The starting design was a 68-residue minibinder that lay against its target, a DUF2218 domain-containing protein from Tistrella, with two helices and a C-terminal tail.

Target sequence: MTTIFEASVTTPLARRYMTQLAKHWSHRFAVESDAVSARIPFSGTSCCIMQASEDRLGIVVEAEDAETAGQLTGVVADHLNRFAFKDPLTITWSRRP

Starting design: QEFSEDFITARKRRLLRIYRRRLREYKRRLLYAARSGDDAGDEEDEEIFFELLYKIWDLERDLNGTPY

Here is the predicted structure of the unmutated complex.
């Protein structure tokens, strides 16, 4: 059963972090991105979608089941917080019904 | 041409130590600049920091066998 987690993270560096993470994963996955959005397909059944504004990063993680989706939220959050060492991000995930 | 897996792994661990040390150095520079009212010039240090982080992630992925 497909599971979707969402987070909305407040940061003035939303576009910067999204761009850097998309760049990092582009050599392993078929990342599609532009100045304000990115889609990282981890597999045929899992992905991360990001949308950035000036002060907010919207994040969606989708996977084939809750265990995989949960693991991927941890992966995404850990990567983002390595970028955000000056001002660590508070990332709270909500499961979409 | 086959090299020992132990030799290749040891080389990767050595590079990881080197890159982690450099990352800490750039972290300190970037944090100091932020506390001092920060200035231009941080862009170059940030790019180096990100490049080091990517090298570290590649090595960690290779050594731990993770796909991410």
């Amino acid at each position: 059963m497909t599971t979707i987690f969402e987070a909305s993270v407040t940061t003035p560096l939303a576009r910067r972090y999204m761009t850097q993470l998309a760049k990092h994963w582009s050599h392993r996955f078929a990342v599609e991105s532009d100045a304000v959005s990115a889609r990282i397909p981890f597999s045929g059944t899992s992905c991360c979608i990001m949308q950035a504004s000036e002060d907010r990063l919207g994040i969606v993680v989708e996977a084939e089941d809750a265990e995989t989706a949960g693991q991927l939220t941890g992966v995404v959050a850990d990567h983002l917080n390595r970028f955000a060492f000056k001002d660590p991000l508070t990332i709270t995930w909500s499961r979409r019904p | 041409q086959e090299f020992s897996e132990d030799f290749i792994t040891a080389r990767k661990r050595r590079l990881l130590r080197i890159y982690r040390r450099r990352l800490r150095e750039y972290k300190r520079r970037l944090l100091y600049a932020a506390r001092s009212g920060d200035d231009a010039g941080d862009e170059e240090d940030e790019e180096i920091f990100f490049e080091l982080l990517y090298k570290i992630w590649d090595l960690e992925r290779d050594l731990n066998g993770t796909p991410y």

The binder's second helix presented Phe50, Leu53, Tyr54 and Trp57 to a helical surface around target Gln20, His24, Arg82 and Phe83. Binder Lys27, Leu30, Leu31 and Phe49 gathered around Phe85 in a target loop, while the tail's Tyr68 reached target Phe42, Leu72 and Val75. Salt bridges joined binder Glu46 to target Arg16 and Lys86, and binder Glu60 to target Arg82.

All structures and binding outcomes here were computed, and none was measured in an experiment. Each design was made from the best one so far, called the template, and compared with it.

## Design 1: Tyr54Phe

Following Tyr54Phe, the binder was predicted to bind more strongly. The tyrosine, on the second helix, had hydrogen-bonded to target Gln20 and rested against target Lys23, His24 and Phe83. Phenylalanine gave up the hydrogen bonding but touched the same residues. Burying a hydroxyl means stripping away its water, a cost that the bonds may not have repaid. This design became the template.

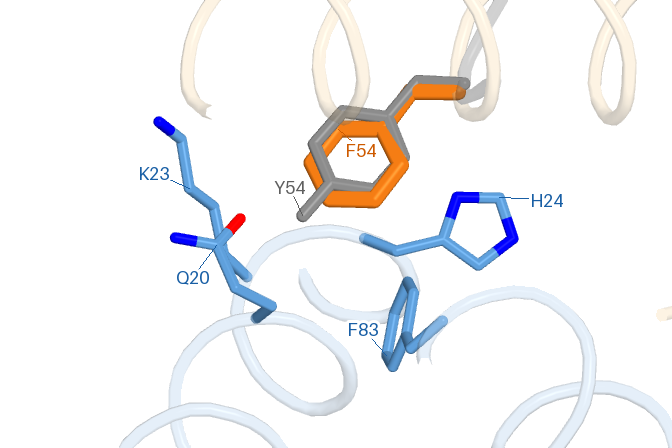
Tyr54Phe, with the old side chain in gray, the new one in orange, and target Gln20, Lys23, His24 and Phe83 in blue. Dashes in these pictures mark polar contacts in a single prediction; the text goes by what most predictions agree on, which may be fewer bonds.

## Design 2: Arg61Met

Basically, Arg61Met pushed predicted binding downward. Binder Arg61, on the second helix, lay against target Arg28 despite their shared positive charge. Methionine kept the contact without the repulsion, and binder Tyr68 gained a backbone hydrogen bond to target His79. These apparently helpful changes did not explain the decline, and the template was kept.

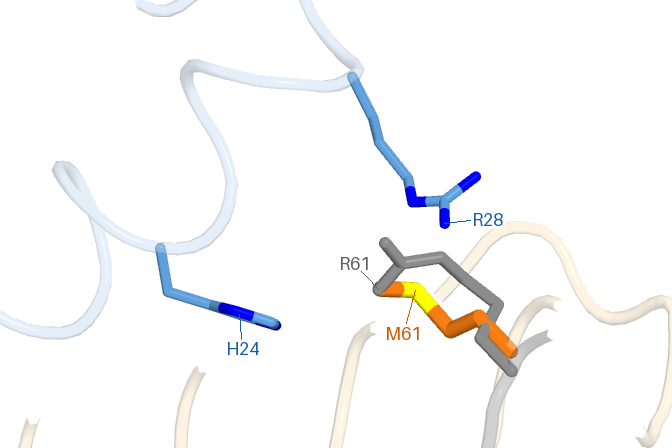
Arg61Met beside target His24 and Arg28.

## Design 3: Leu31Tyr/Arg61Met

As a result of Leu31Tyr/Arg61Met, computed affinity fell. On the first helix, leucine had touched target Phe85 and Lys86, whereas the bulkier tyrosine found no lasting partner. Methionine again met target Arg28, and binder Tyr68 added contact with target Phe29. Since Arg61Met was unfavorable alone, the tyrosine's share was uncertain. Neither substitution was retained.

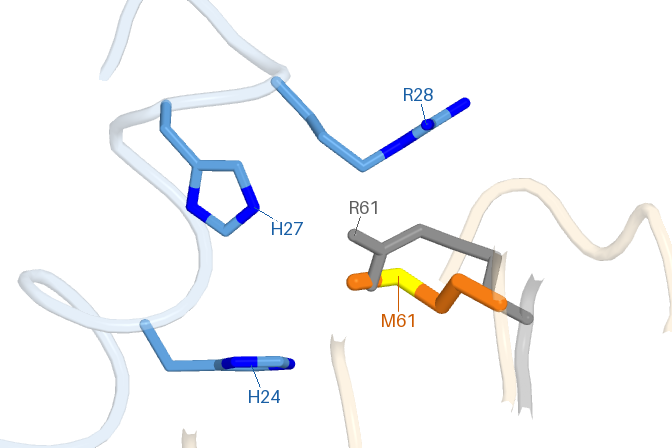
Arg61Met with target His24, His27 and Arg28.

## Design 4: Phe49Ala

Following Phe49Ala, modelled binding was weaker. Alanine still reached target Phe85 from the second helix, but a methyl group offers much less surface than a ring, which probably mattered. Binder Leu23 and Phe50 gained contact with that target ring as binder Leu31 lost it, and binder Asp42 formed a salt bridge with target Lys86. The template kept its phenylalanine.

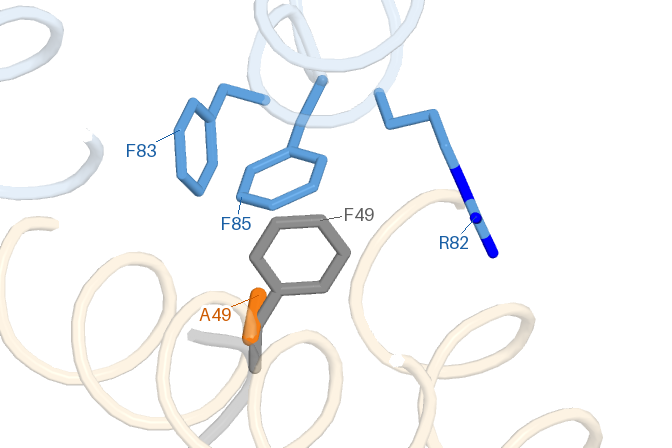
Phe49Ala near target Arg82, Phe83 and Phe85.

## Design 5: Lys27Arg/Phe50Ile

Lys27Arg/Phe50Ile moved expected binding downward. Arginine preserved the first helix's charge and its contact with target Phe85. Binder Phe50 had spanned target Arg16, Gln20 and Phe83, but isoleucine reached only the last, and binder Phe54 also lost touch with target Gln20. Gains elsewhere, at binder Asp42 and Tyr68, did not compensate. Isoleucine's shorter reach was a plausible cause, though not an isolated one, and the pair was dropped.

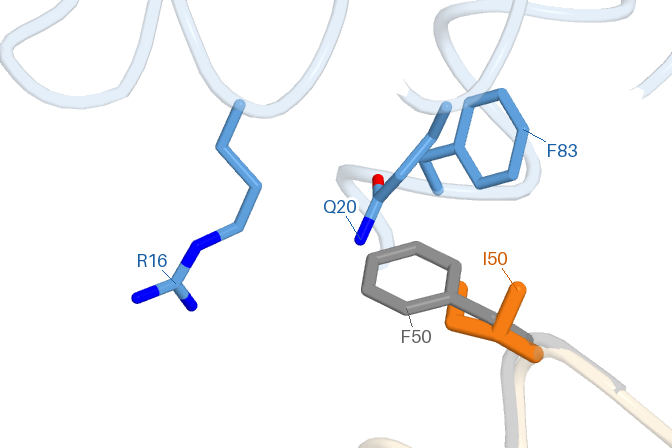
Phe50Ile with target Arg16, Gln20 and Phe83.

## Design 6: Lys27Leu

As a result of Lys27Leu, a great deal of predicted affinity was lost. Leucine touched target Phe85 as lysine had, and binder Tyr68 gained a backbone hydrogen bond to target His24, so the contacts left the loss unexplained. Lysine's long, flexible chain and charged tip may have suited the edge of an aromatic patch better than a branched hydrocarbon. Lysine stayed.

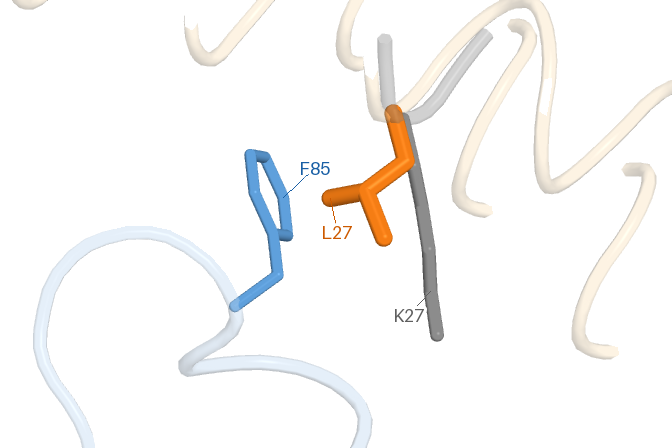
Lys27Leu next to target Phe85.

## Design 7: Tyr68Pro

Following Tyr68Pro, the binder was expected to bind far more weakly. The terminal tyrosine had nestled against target Phe42, Leu72 and Val75, with its backbone hydrogen-bonded to target Trp25. Proline kept that bond, added another to target His79 and touched target Trp25, Phe29 and Phe42. However, it missed target Leu72 and left target Val75 to binder Pro67. Its small ring probably filled this hydrophobic site less well, and it was rejected.

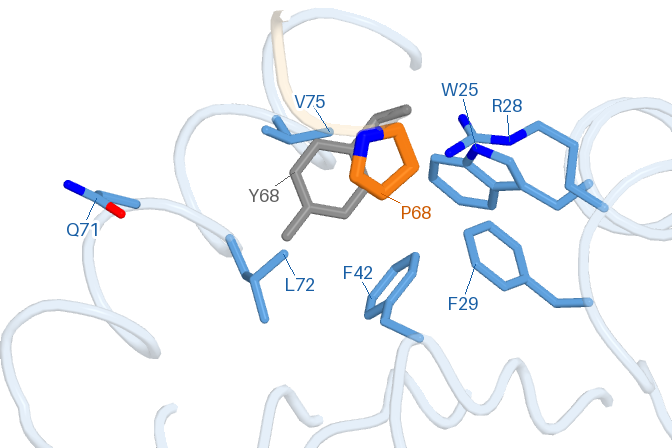
Tyr68Pro among target Trp25, Phe29, Phe42, Leu72 and Val75.

## Design 8: Arg61Glu/Tyr68Phe

Basically, Arg61Glu/Tyr68Phe drove computed binding sharply downward. Glutamate turned the like-charge pairing with target Arg28 into a salt bridge. Phenylalanine kept the tyrosine's nonpolar partners and also leaned on target Trp25 and Phe29, but the backbone hydrogen bond to that tryptophan disappeared. The contacts hardly accounted for so large a drop, and neither substitution could be blamed alone. Both were discarded.

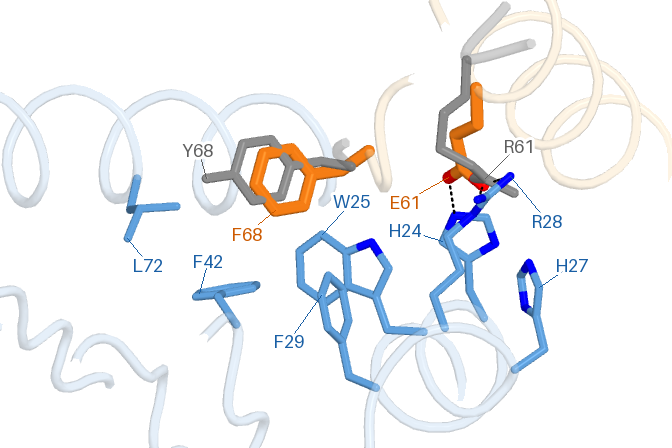
Arg61Glu/Tyr68Phe with target Trp25, Arg28, Phe29, Phe42 and Leu72.

## Design 9: Ile56Met/Arg61Glu

As a result of Ile56Met/Arg61Glu, modelled affinity dropped steeply. Position 56 on the binder's second helix only grazed target Arg82 with either side chain. Glutamate again formed a salt bridge with target Arg28, and it also hydrogen-bonded to target His24. These contacts did not explain the result. Arg61Glu was the common suspect in this design and the previous one, though it was not tested alone. The template stood.

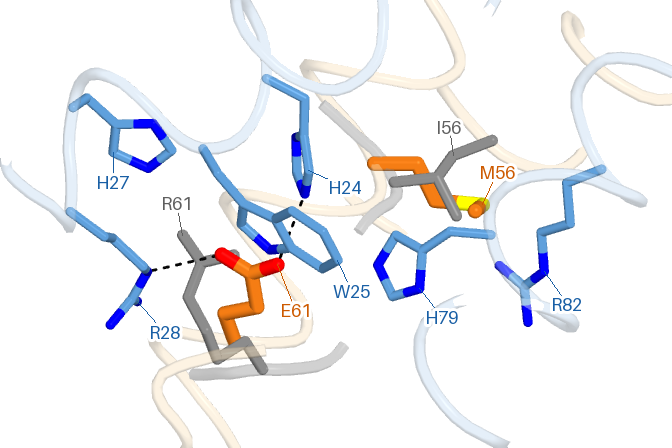
Ile56Met/Arg61Glu near target His24, Arg28, His79 and Arg82.

## Design 10: Ala34Glu/Trp57Met

Following Ala34Glu/Trp57Met, predicted binding was stronger. On the second helix, methionine retained the tryptophan's contacts with target His24, His79, Arg82 and Phe83, and its flexible chain may have settled among them more easily. On the first helix, alanine had only brushed target Lys86, while glutamate sat near the similarly charged target Asp87, with no obvious benefit. Their effects could not be separated, and both joined Tyr54Phe in the new template.

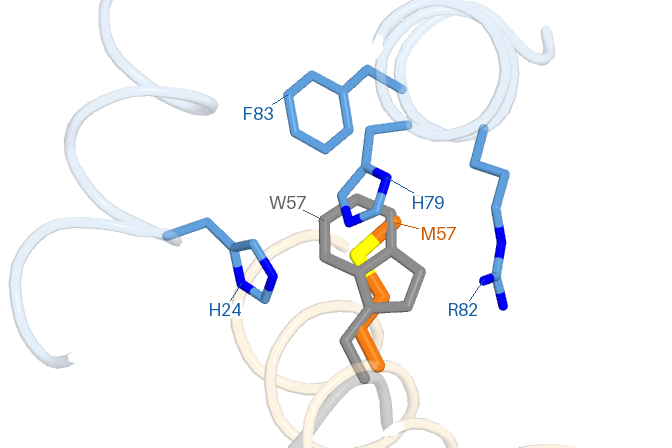
Trp57Met among target His24, His79, Arg82 and Phe83.

## Design 11: Asp58Gly

Asp58Gly pushed expected binding far downward. Aspartate had only skimmed target His24 and His27, and glycine made no stable contact, yet the binder adopted a different pose. Glycine favors backbone flexibility, so it may have loosened the second helix, which carried much of the interface. The substitution was not kept.

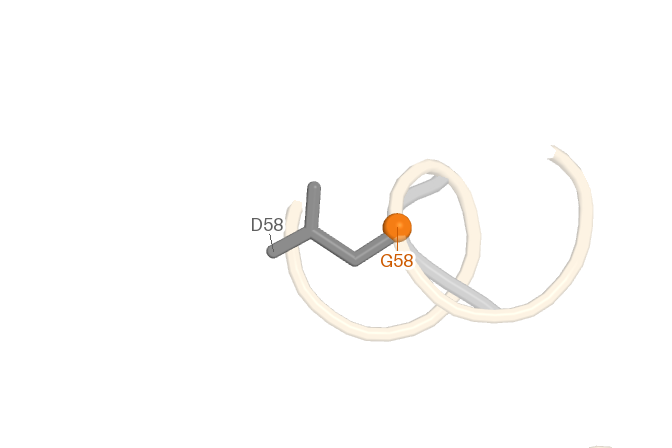
Asp58Gly, with the old binder laid onto the new pose and no target residue close enough to draw.

## Design 12: Arg61Met

As a result of Arg61Met, the updated template lost predicted affinity. Methionine again lay against target Arg28, and binder Tyr68 picked up target Phe29. This time the tail's backbone hydrogen bond to target Trp25 vanished, as did a salt bridge that the template made between binder Glu47 and target Arg16. Those losses had not accompanied design 2, so they were at most a partial explanation. Arginine remained.

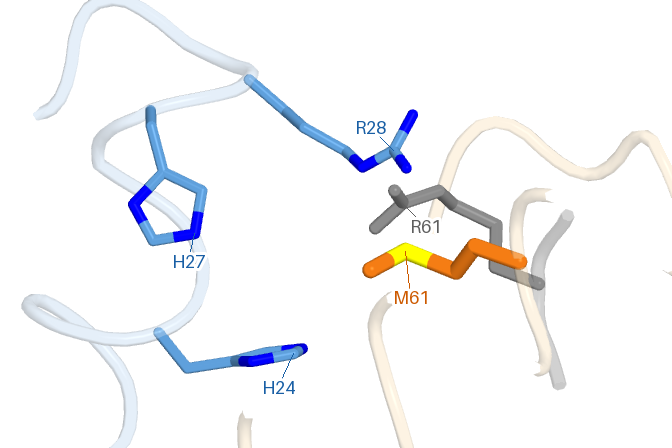
Arg61Met alongside target His24, His27 and Arg28.

## Design 13: Ser36Ala

Following Ser36Ala, the binder was predicted to bind about as strongly as before. Neither side chain at this first-helix position consistently reached the target, which probably made the hydroxyl unimportant. Binder Phe50 lost its contact with target Arg16 at no apparent cost. With nothing gained, the template was unchanged.

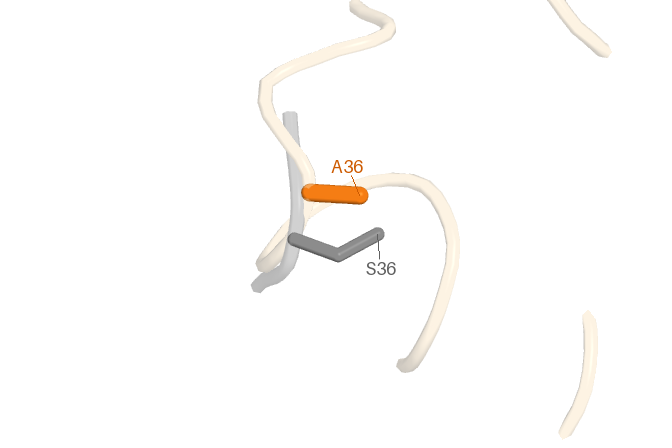
Ser36Ala, with no target residue near enough to show.

## Design 14: Phe49Val

Basically, Phe49Val sent modelled binding steeply downward. Valine still touched target Phe85, but contacts shifted along the second helix. Binder Glu46 lost its salt bridge to target Arg16, and binder Leu53 and Phe54 parted from target Arg82 and Gln20, respectively. New contacts formed with target His24 and His27. Together with the alanine result, this suggested that the large ring helped seat the helix. Valine was not adopted.

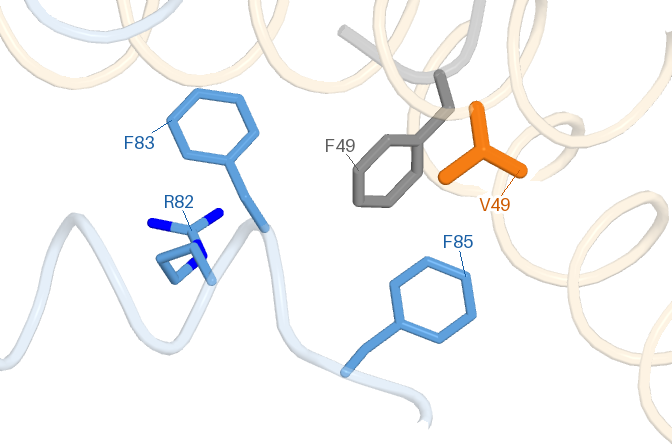
Phe49Val beside target Arg82, Phe83 and Phe85.

## Design 15: Leu31Tyr/Glu43Ala

As a result of Leu31Tyr/Glu43Ala, computed affinity declined. Tyrosine again gave up the leucine's contacts with target Phe85 and Lys86, while position 43 on the binder's second helix had no regular target partner before or after. Losing hold of the target loop seemed the likelier cause, although removing a negative charge could also have mattered. The pair was set aside.

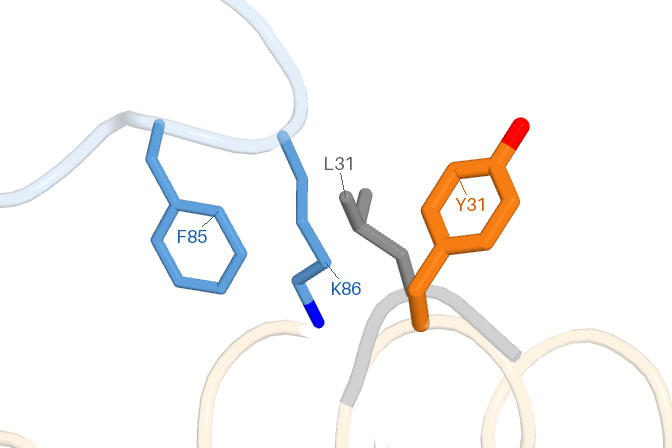
Leu31Tyr with target Phe85 and Lys86.

## Design 16: Leu31Arg

Following Leu31Arg, expected binding was about as strong as before. Arginine lost contact with target Lys86 but stayed against target Phe85 and hydrogen-bonded to its backbone. Elsewhere, binder Phe50 no longer touched target Arg16. Unlike tyrosine, the flexible arginine stayed engaged with the loop, which may explain why it was tolerated. The template kept leucine.

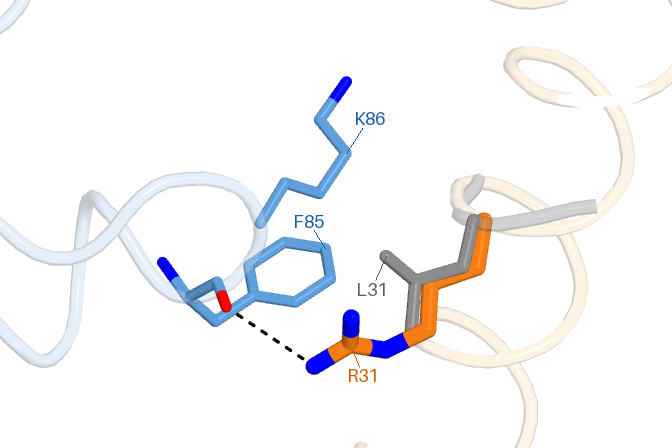
Leu31Arg next to target Phe85 and Lys86.

## Design 17: Phe50Val/Arg61Met

Phe50Val/Arg61Met pushed predicted binding downward. Valine reached target Gln20 but lost target Arg16 and Phe83, and the salt bridge from binder Glu47 broke. Methionine touched target His24 and Arg28, binder Asp62 paired with that arginine, and binder Tyr68 gained contacts with target Phe29 and His79. Because Arg61Met was unfavorable alone, the cost of removing the ring remained uncertain. Neither substitution was carried forward.

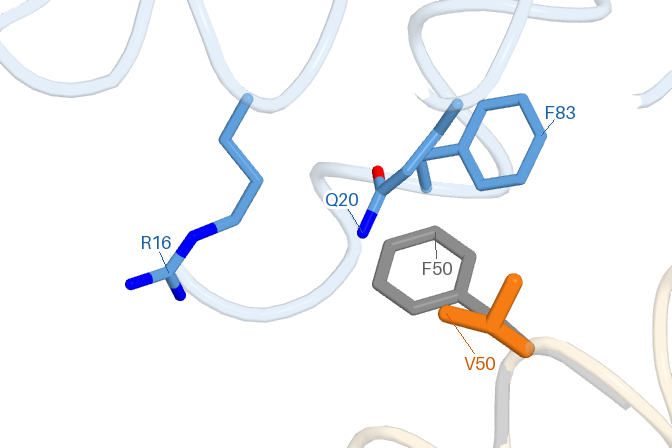
Phe50Val near target Arg16, Gln20 and Phe83.

## What the predictions favored

The best design was design 10, carrying Ala34Glu/Tyr54Phe/Trp57Met. It was predicted to bind far better than the starting design, and its interface was modelled with confidence.

Final design: QEFSEDFITARKRRLLRIYRRRLREYKRRLLYAERSGDDAGDEEDEEIFFELLFKIMDLERDLNGTPY

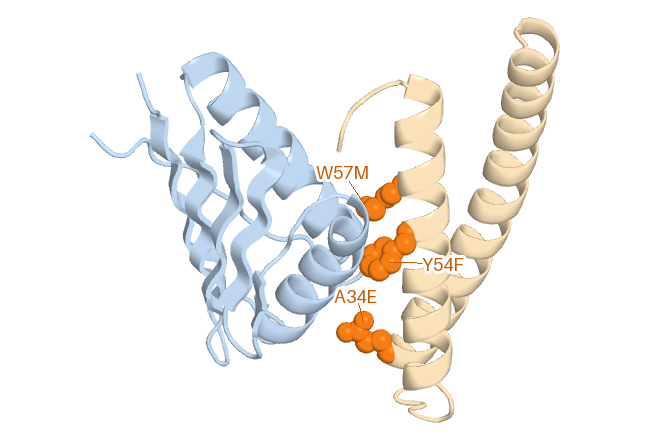
The final complex, with the target in pale blue, the binder in pale orange and the Ala34Glu/Tyr54Phe/Trp57Met side chains as orange spheres.

The predictions favored a nonpolar second-helix face over target His24 and Phe83. Binder position 54 did better with phenylalanine than tyrosine, and methionine served at 57, although it was tested only together with binder Glu34. Binder Leu53 and Phe50 completed this face, with support for the latter's ring coming only from paired substitutions. Binder Glu46, Glu47 and Glu60 supplied salt bridges to the surrounding basic target residues, but were never varied.

Around target Phe85, the preferred binder residues were a large aromatic at 49, lysine at 27, and leucine or arginine at 31, alongside the untested Leu30. At the other end, the predictions favored binder Tyr68, with its ring in the hydrophobic site and its backbone bonded to target Trp25, and binder Arg61, despite the like charge of target Arg28.

In the binder, they argued against shrinking Phe49 and against leucine at 27, glycine at 58, methionine at 61 or proline at 68. Paired substitutions also cast doubt on tyrosine at 31, phenylalanine at 68 and glutamate at 61, even though that glutamate formed a new salt bridge.